The target is a DUF7007 domain-containing protein from Oscillospiraceae.

Target sequence: MYEEPNNSPWGKVQNWNYLCPGVYSVSTAGHGSIMAVADAAKIIFSTSALECAFRYEGFFCFEEDCDAPIALRELLDKNLITAPVNDYFKQGEYSDAIDRSLQEWHPEYWKARQKSMEKTVRSATSKPTRERG

Starting minibinder: LRFRRVGAGEDVSLEELRELIEAAAELLRKYPPSFLLFFFYVASQVDFSDPEARRRFYFRFQGRLERFLARLERQ

Structure prediction before any mutation:
């Protein structure tokens, strides 16, 4: 089991919830974050995502005002969370909004992710799918 | 004014919660800000028919949403 967050860069943790094993949504008196245990984060998150994170006492932190969409995009990519479908986001809309936010506010992360996905798609089509004819 | 400020153990009605969520929803139409995407993800994981879950969610986000709104008004 991964350790639970008791403190954060913004003070004592008042509440936390699992997003997936080792990754938490945390809140303090004045701020919040997605916090991931370093061992879990290194397995789950890409290098480019970790570079955007803030380090604190064995955790990588994705600050709620700026960086949380990076963590959410990574978790969505790995199918560790599911995009909401509800009155506010119809099918596909949450993921689209995350992507627009990342393109606008984290263009370096987005560029690195797209480049990494090109490598994955290219490798996958080379191995399981014969090059078209 | 923003939202009724509540203490950690204070009850929150469904209507009070709805007001908070609807204010956030109006902001999504103007901006796709990181905080609101996080806010709505967390909201999607909470059973708001449970008074304690509702109370914790409201208490967690009431001040952050007010701070976010205040920042937008300055711009």
């Amino acid at each position: 089991m991964y350790e639970e967050p008791n403190n954060s860069p913004w003070g004592k943790v008042q509440n936390w919830n699992y997003l997936c094993p080792g990754v938490y949504s945390v809140s303090t008196a004045g701020h919040g974050s997605i916090m991931a245990v370093a061992d879990a984060a290194k397995i789950i998150f890409s290098t480019s995502a970790l570079e955007c994170a803030f380090r604190y006492e064995g955790f990588f932190c994705f600050e709620e005002d700026c960086d949380a969409p990076i963590a959410l995009r990574e978790l969505l990519d790995k199918n560790l969370i599911t995009a909401p479908v509800n009155d506010y986001f119809k099918q596909g809309e949450y993921s689209d909004a995350i992507d627009r936010s990342l393109q606008e506010w984290h263009p370096e992360y987005w560029k690195a992710r797209q480049k990494s996905m090109e490598k994955t798609v290219r490798s996958a089509t080379s191995k399981p799918t014969r090059e078209r004819g | 004014l923003r939202f009724r400020r509540v203490g950690a153990g204070e009850d929150v009605s469904l209507e009070e919660l709805r007001e908070l969520i609807e204010a956030a929803a109006e902001l999504l139409r103007k901006y796709p800000p990181s905080f609101l995407l996080f806010f709505f993800y967390v909201a999607s994981q909470v059973d708001f028919s449970d008074p304690e879950a509702r109370r914790r969610f409201y208490f967690r986000f009431q001040g952050r949403l007010e701070r976010f709104l205040a920042r937008l008004e300055r711009q």

Every structure and binding outcome here comes from computation, and nothing was measured.

## Variant 1: positions 44 and 61

With S44->Y and F61->Y in the binder, predicted binding fell below that of the starting design, and neither edit was kept. On helix 2, Y44 lay against the target's P84, as serine had. Position 61, on helix 3, had no lasting target contact either way. The binder's R60 traded hydrogen bonds with the target's S25 and V26 backbone for one with S27, but these shifts don't clearly explain the loss.

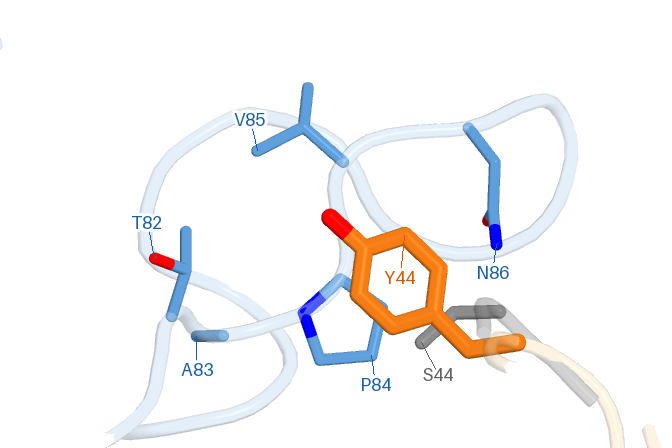
S44->Y near the target's P84 and N86, with the old side chain in gray, the new one in orange and target residues in blue. Here and below, any dashes link polar atoms that lie close in one sampled model; the text follows the consensus of the predictions, so the two can differ.

## Variant 2: positions 37, 41 and 67

L37->F, Y41->P and R67->A together were a predicted loss for binding, and were dropped. The variant could not be placed reliably on the target. Before the edits, the binder's L37 had nestled among the target's F89, Y94, A97 and I98, Y41 had covered L19, L72, I81 and P84, and R67 had formed a salt bridge with D65. Proline inside helix 2 is a plausible culprit, though any of the edits could have contributed.

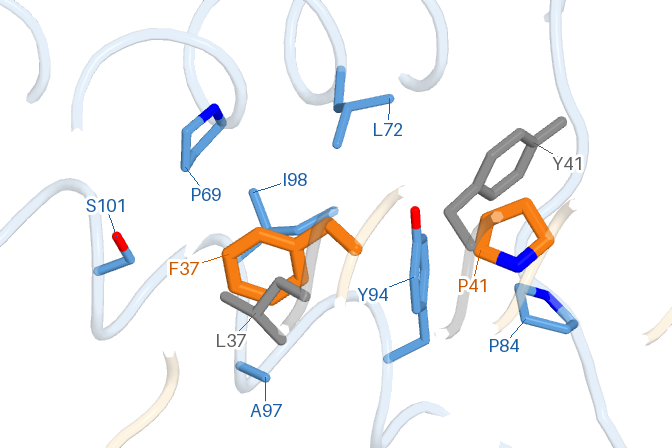
L37->F and Y41->P, with the target's L72, P84, Y94 and I98.

## Variant 3: positions 37 and 40

Applied to the starting design, L37->Q and F40->S strongly disfavored binding in the model and were discarded. No dependable binding mode emerged. The binder's F40 had rested against the target's Y88 and F89, next to the site that held L37. Making both positions polar probably left this hydrophobic patch without a good partner.

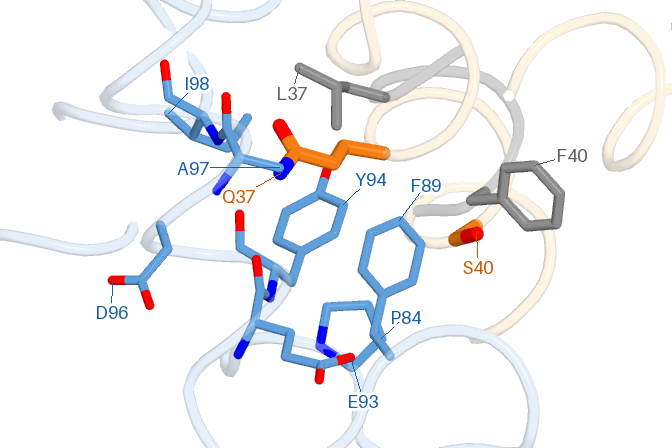
L37->Q and F40->S laid onto the earlier design's pose, near the target's F89, Y94 and I98.

## Variant 4: positions 38 and 64

The predicted outcome of F38->R and R64->N was weaker engagement, so both were left behind. On helix 2, F38 had fitted against the target's S25, I34, E64 and A68. Arginine made a hydrogen bond to S25 and a salt bridge with E64, but gave up the nonpolar contacts with I34 and A68. On helix 3, the binder's N64 only grazed the target and lacked the old salt bridge to E64. The new polar contacts apparently did not cover these losses.

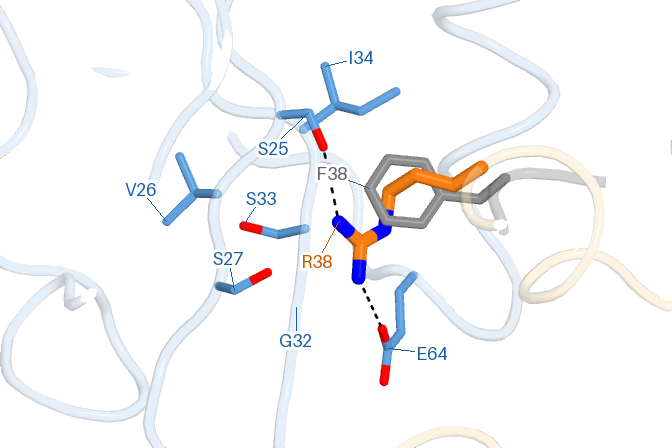
F38->R beside the target's S25, G32, I34 and E64.

## Variant 5: positions 38, 42 and 67

For F38->D, V42->S and R67->I, the model showed badly impaired binding, and none was kept. The variant's position on the target was uncertain. Aspartate put a negative charge where a ring had touched the target's acidic E64, and isoleucine could not replace the salt bridge to D65. Both changes seem ill suited to this acidic loop. The binder's V42 had only brushed the target's S25.

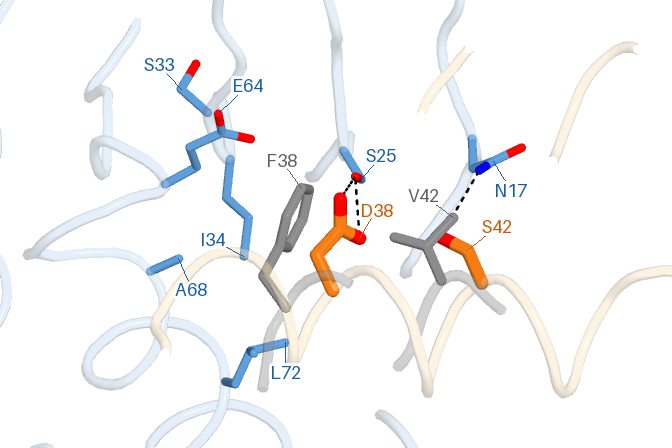
F38->D and V42->S, with the target's S25, I34, E64 and A68.

## Variant 6: positions 37 and 40

With L37->E and F40->E, predicted binding deteriorated sharply, and the starting design stayed in place. As in variant 3, the model found no convincing complex. Burying carboxylates against the target's F89, Y94 and I98 would mean stripping away their water with little in return, a likely reason for the result.

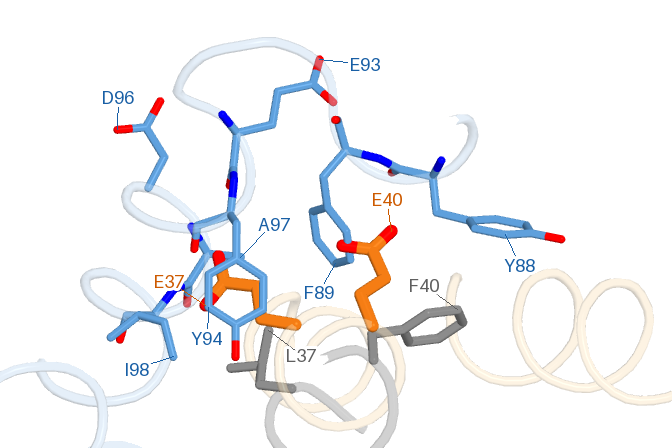
L37->E and F40->E laid onto the earlier design's pose, near the target's Y88, F89, Y94 and I98.

## Variant 7: positions 38 and 64

The pair F38->R and R64->H was a loss for modelled binding and was not adopted. The binder's H64 reached the target's G30 and H31 and hydrogen-bonded to E64, doing more than asparagine had. Yet R38 again exchanged the I34 and A68 contacts for polar ones, and the binder's Y41 again lost the target's L72. That repetition casts suspicion on arginine at 38, although it was never tried alone.

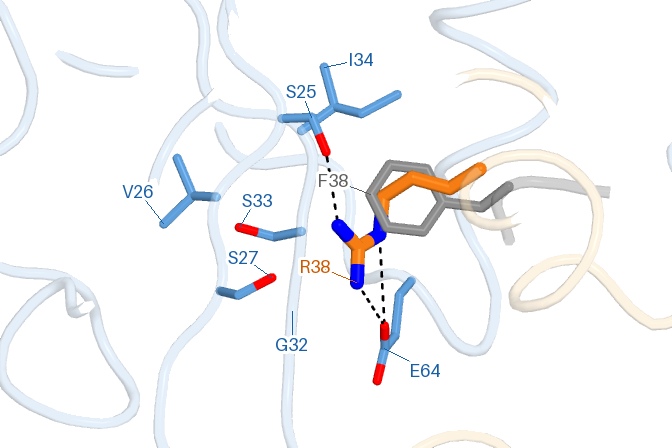
F38->R among the target's S25, S27, I34 and E64.

## Variant 8: positions 34 and 64

Applied to the starting design, S34->F and R64->H were roughly neutral for predicted binding and were not carried forward. Near the start of helix 2, the binder's S34 had touched the target's C66 and P69 and hydrogen-bonded to the C66 backbone. Phenylalanine lost that bond but extended to S101, W105 and H106. The binder's H64 hydrogen-bonded to the target's D65 in place of the E64 salt bridge, and its F35 lost contact with E64. Gains and losses may have cancelled.

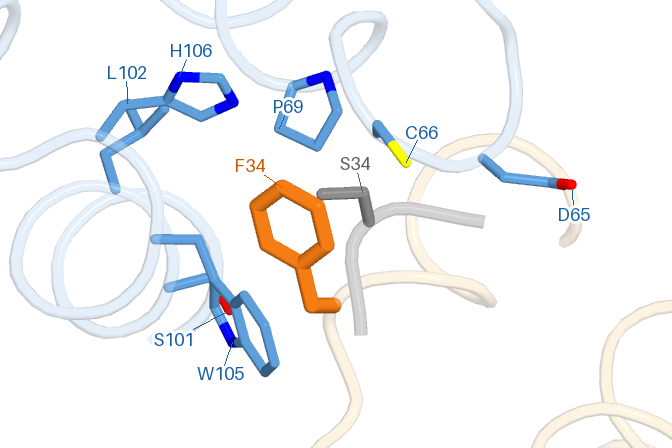
S34->F with the target's C66, P69, S101, W105 and H106.

## Variant 9: positions 32, 37 and 64

The computed outcome of P32->A, L37->I and R64->H was a loss, and all were dropped. The binder's loop residue 32 went from faint contact to none that persisted. I37 kept the target's Y94, A97 and I98 but exchanged F89 for P69, while H64 offered E64 a hydrogen bond in place of a salt bridge. On helix 1, the binder's L28 lost the target's F89 and E22 lost its hydrogen bond to Y88. A looser hold on that aromatic loop may have been the cost.

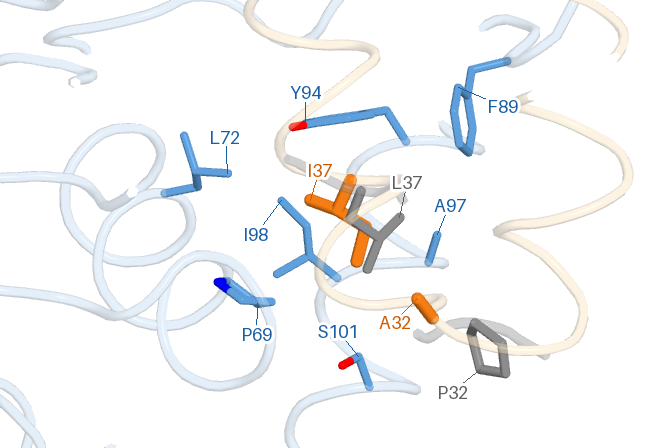
L37->I and P32->A, with the target's P69, F89, Y94 and A97.

## Variant 10: positions 21, 38 and 64

For I21->L, F38->Y and R64->K, the model showed greatly improved binding, and this variant became the best design so far. The binder's Y38 kept a ring against the target's I34, E64 and A68 while adding a hydrogen bond to S25, a combination arginine had not managed. K64 formed salt bridges with both E64 and D65 and hydrogen-bonded to H31. On helix 1, L21 touched the target's Y88 as isoleucine had.

Tyrosine seems to suit a site that is partly polar and partly greasy, and lysine the acidic loop, but the credit belongs to the edits as a set.

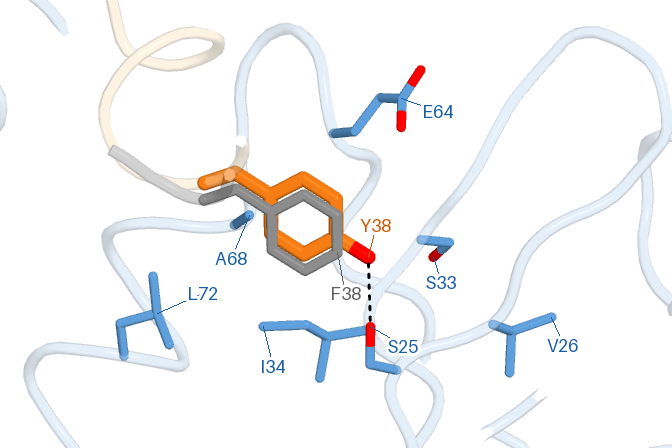
F38->Y with the target's S25, I34, E64 and A68.

## Variant 11: positions 40 and 61

With F40->W and F61->R, predicted binding fell far below the best design so far, and both were discarded. Tryptophan kept the target's Y88 and F89 and added Y94, but the binder's L37 lost its packing against Y94. The larger ring may have crowded its neighbor. Position 61 only skimmed the target's E64 before and after, so any harm from arginine may have arisen within the binder. The contacts don't fully account for so large a drop.

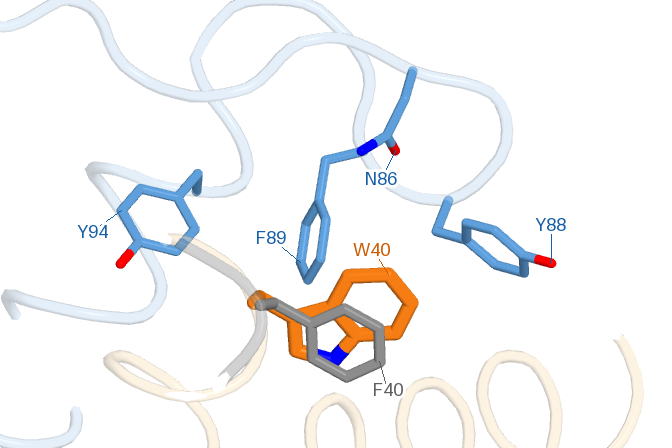
F40->W beside the target's Y88, F89 and Y94.

## Variant 12: positions 21 and 32

L21->A and P32->S were a predicted setback for binding and were not kept. The binder's A21 still touched the target's Y88, though with less surface to offer. S32 retained proline's backbone hydrogen bond to the target's S101 and added one to W105, while the binder's Y31 lost contact with E104. Thinner packing or a more flexible loop might have outweighed the extra bond.

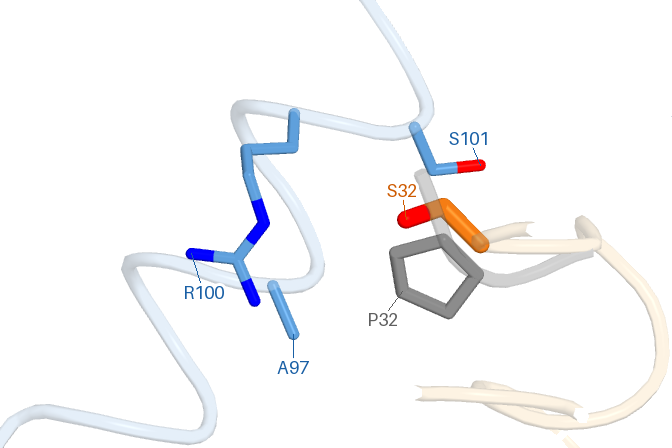
P32->S near the target's A97, R100 and S101.

## Variant 13: positions 29, 37 and 60

Applied to the best design so far, R29->A, L37->Q and R60->Y heavily disfavored modelled binding and were dropped. The prediction gave no trustworthy arrangement of the chains. The binder's R29 had made no consistent target contact, whereas R60 had formed a salt bridge with the target's E64, which tyrosine cannot do. Glutamine at 37 once more put a polar group at a hydrophobic site, echoing variants 3 and 6.

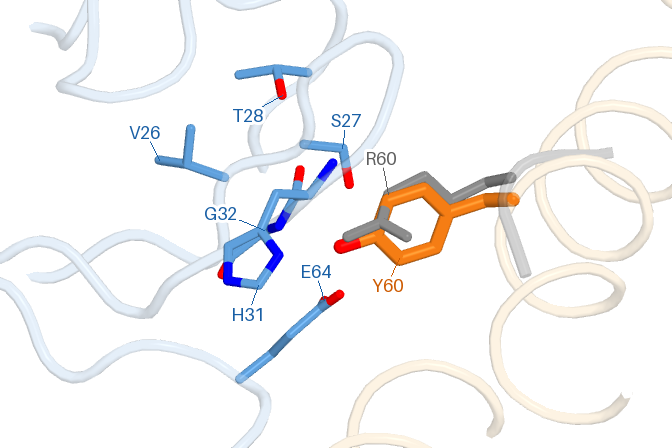
R60->Y laid onto the earlier design's pose, near the target's S27, H31 and E64.

## Variant 14: positions 32 and 34

The predicted outcome of P32->N and S34->P was an improvement, making this the best design so far. The binder's N32 hydrogen-bonded to the backbone of the target's A97, replacing proline's backbone bond to S101. P34 gave up serine's hydrogen bonds but kept C66 and P69 and added W105. The binder's R60 also switched from the target's E64 back to S25.

Proline is often comfortable in a helix's first turn, where it needs no backbone NH for helical bonding. It may have steadied helix 2 here, though its effect cannot be separated from asparagine's.

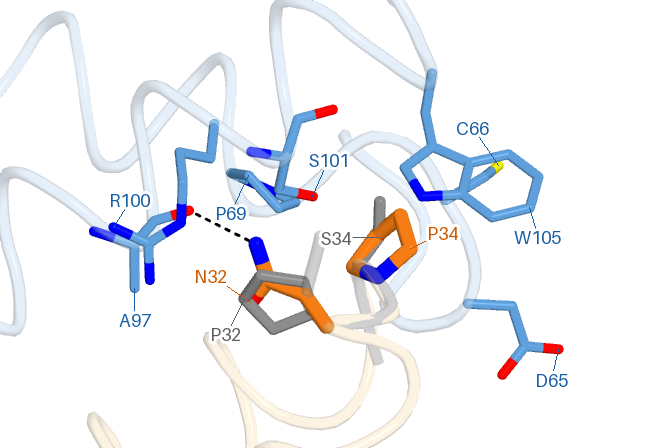
S34->P and P32->N, with the target's C66, P69, A97 and W105.

## Variant 15: positions 60 and 64

For R60->K and K64->H, the model showed impaired binding, and neither was retained. The binder's K60 still touched the target's S27 but lost the hydrogen bond to S25. H64 made hydrogen bonds to the target's S27, H31 and E64, at the expense of the salt bridges with E64 and D65. Histidine is usually uncharged, so its wider contacts may have been a poor substitute for lysine's charge.

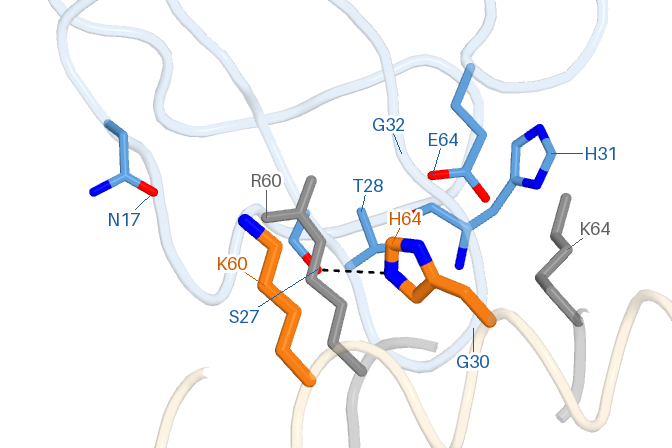
K64->H and R60->K, with the target's S27, G30, H31 and E64.

## Variant 16: positions 37, 38 and 60

With L37->I, Y38->I and R60->K, predicted binding deteriorated steeply, and the edits were discarded. The binder's I38 kept the target's I34 and A68 and reached L72, but lost E64 and the hydrogen bond to S25. K60 lost its bond to S25 too. I37 shifted from A97 toward P69 and Y94, and the binder's Y41 lost L72. Hydrophobic character alone was apparently not enough, and adjacent beta-branched residues may also have strained helix 2.

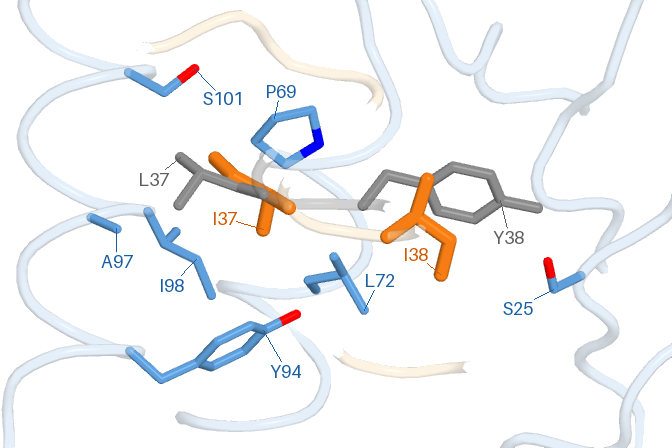
Y38->I and L37->I, with the target's S25, P69, L72 and Y94.

## Variant 17: positions 25, 38 and 41

A25->S, Y38->E and Y41->P were a large predicted loss for binding and were not kept. The binder's new serine still touched the target's Y88. E38 preserved the hydrogen bond to the target's S25, but lost A68 and brought a like charge close to E64. P41 touched I81 and Y94 but abandoned L19, L72 and P84. Charge repulsion, lost packing and a proline within the helix could each have contributed.

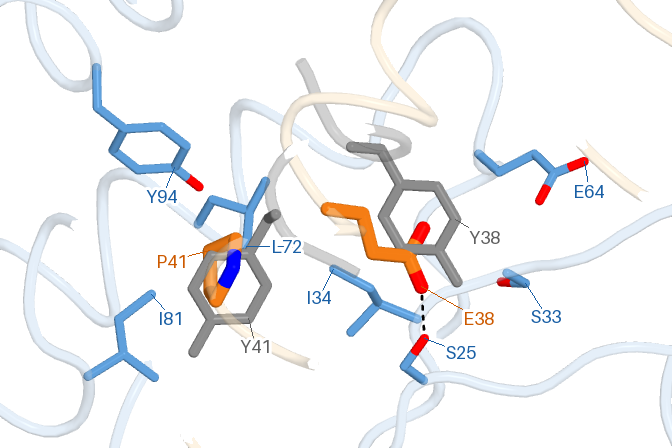
Y38->E and Y41->P, with the target's S25, E64, L72 and I81.

## What this target wants

The best design overall was variant 14, carrying I21->L, P32->N, S34->P, F38->Y and R64->K. Its interface was confidently modelled, and its predicted binding was far better than the starting design's.

Final sequence: LRFRRVGAGEDVSLEELRELLEAAAELLRKYNPPFLLYFFYVASQVDFSDPEARRRFYFRFQGKLERFLARLERQ

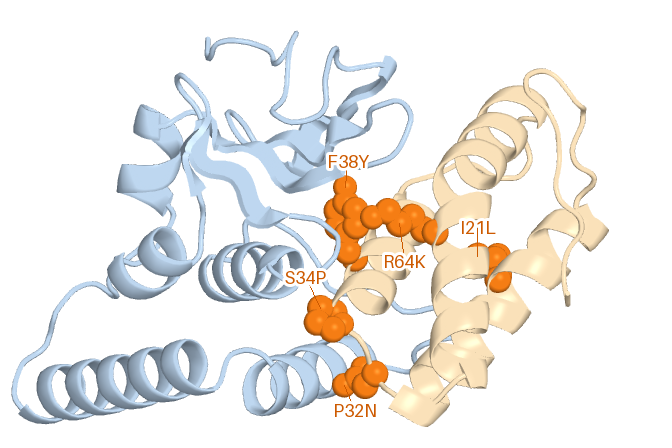
The whole final complex, with the target in pale blue, the binder in pale orange and side chains that differ from the start as orange spheres.

The predictions favor a hydrophobic face on the binder's helix 2: leucine at 37 against the target's A97 and I98, phenylalanine at 40 against Y88 and F89, and tyrosine at 41 across L19, L72, I81 and P84. At 38 they favor tyrosine, which combines packing against the target's I34 and A68 with a hydrogen bond to S25. On helix 1, the binder's L21, E22, A25 and L28 support the hold on Y88 and F89.

Around that core, they favor lysine at binder position 64 facing the target's acidic E64 and D65, arginine at 60 near S25 and S27, and asparagine at 32 paired with proline at 34, beside the target's A97 and W105.

The predictions argue against polar or charged residues at 37 and 40, a charge at 38, and proline at 41. Even the hydrophobic swaps at 37, 38 and 40, to isoleucine, phenylalanine or tryptophan, appeared only in variants predicted to bind worse. Since every variant combined edits, these preferences are inferences from patterns across the variants.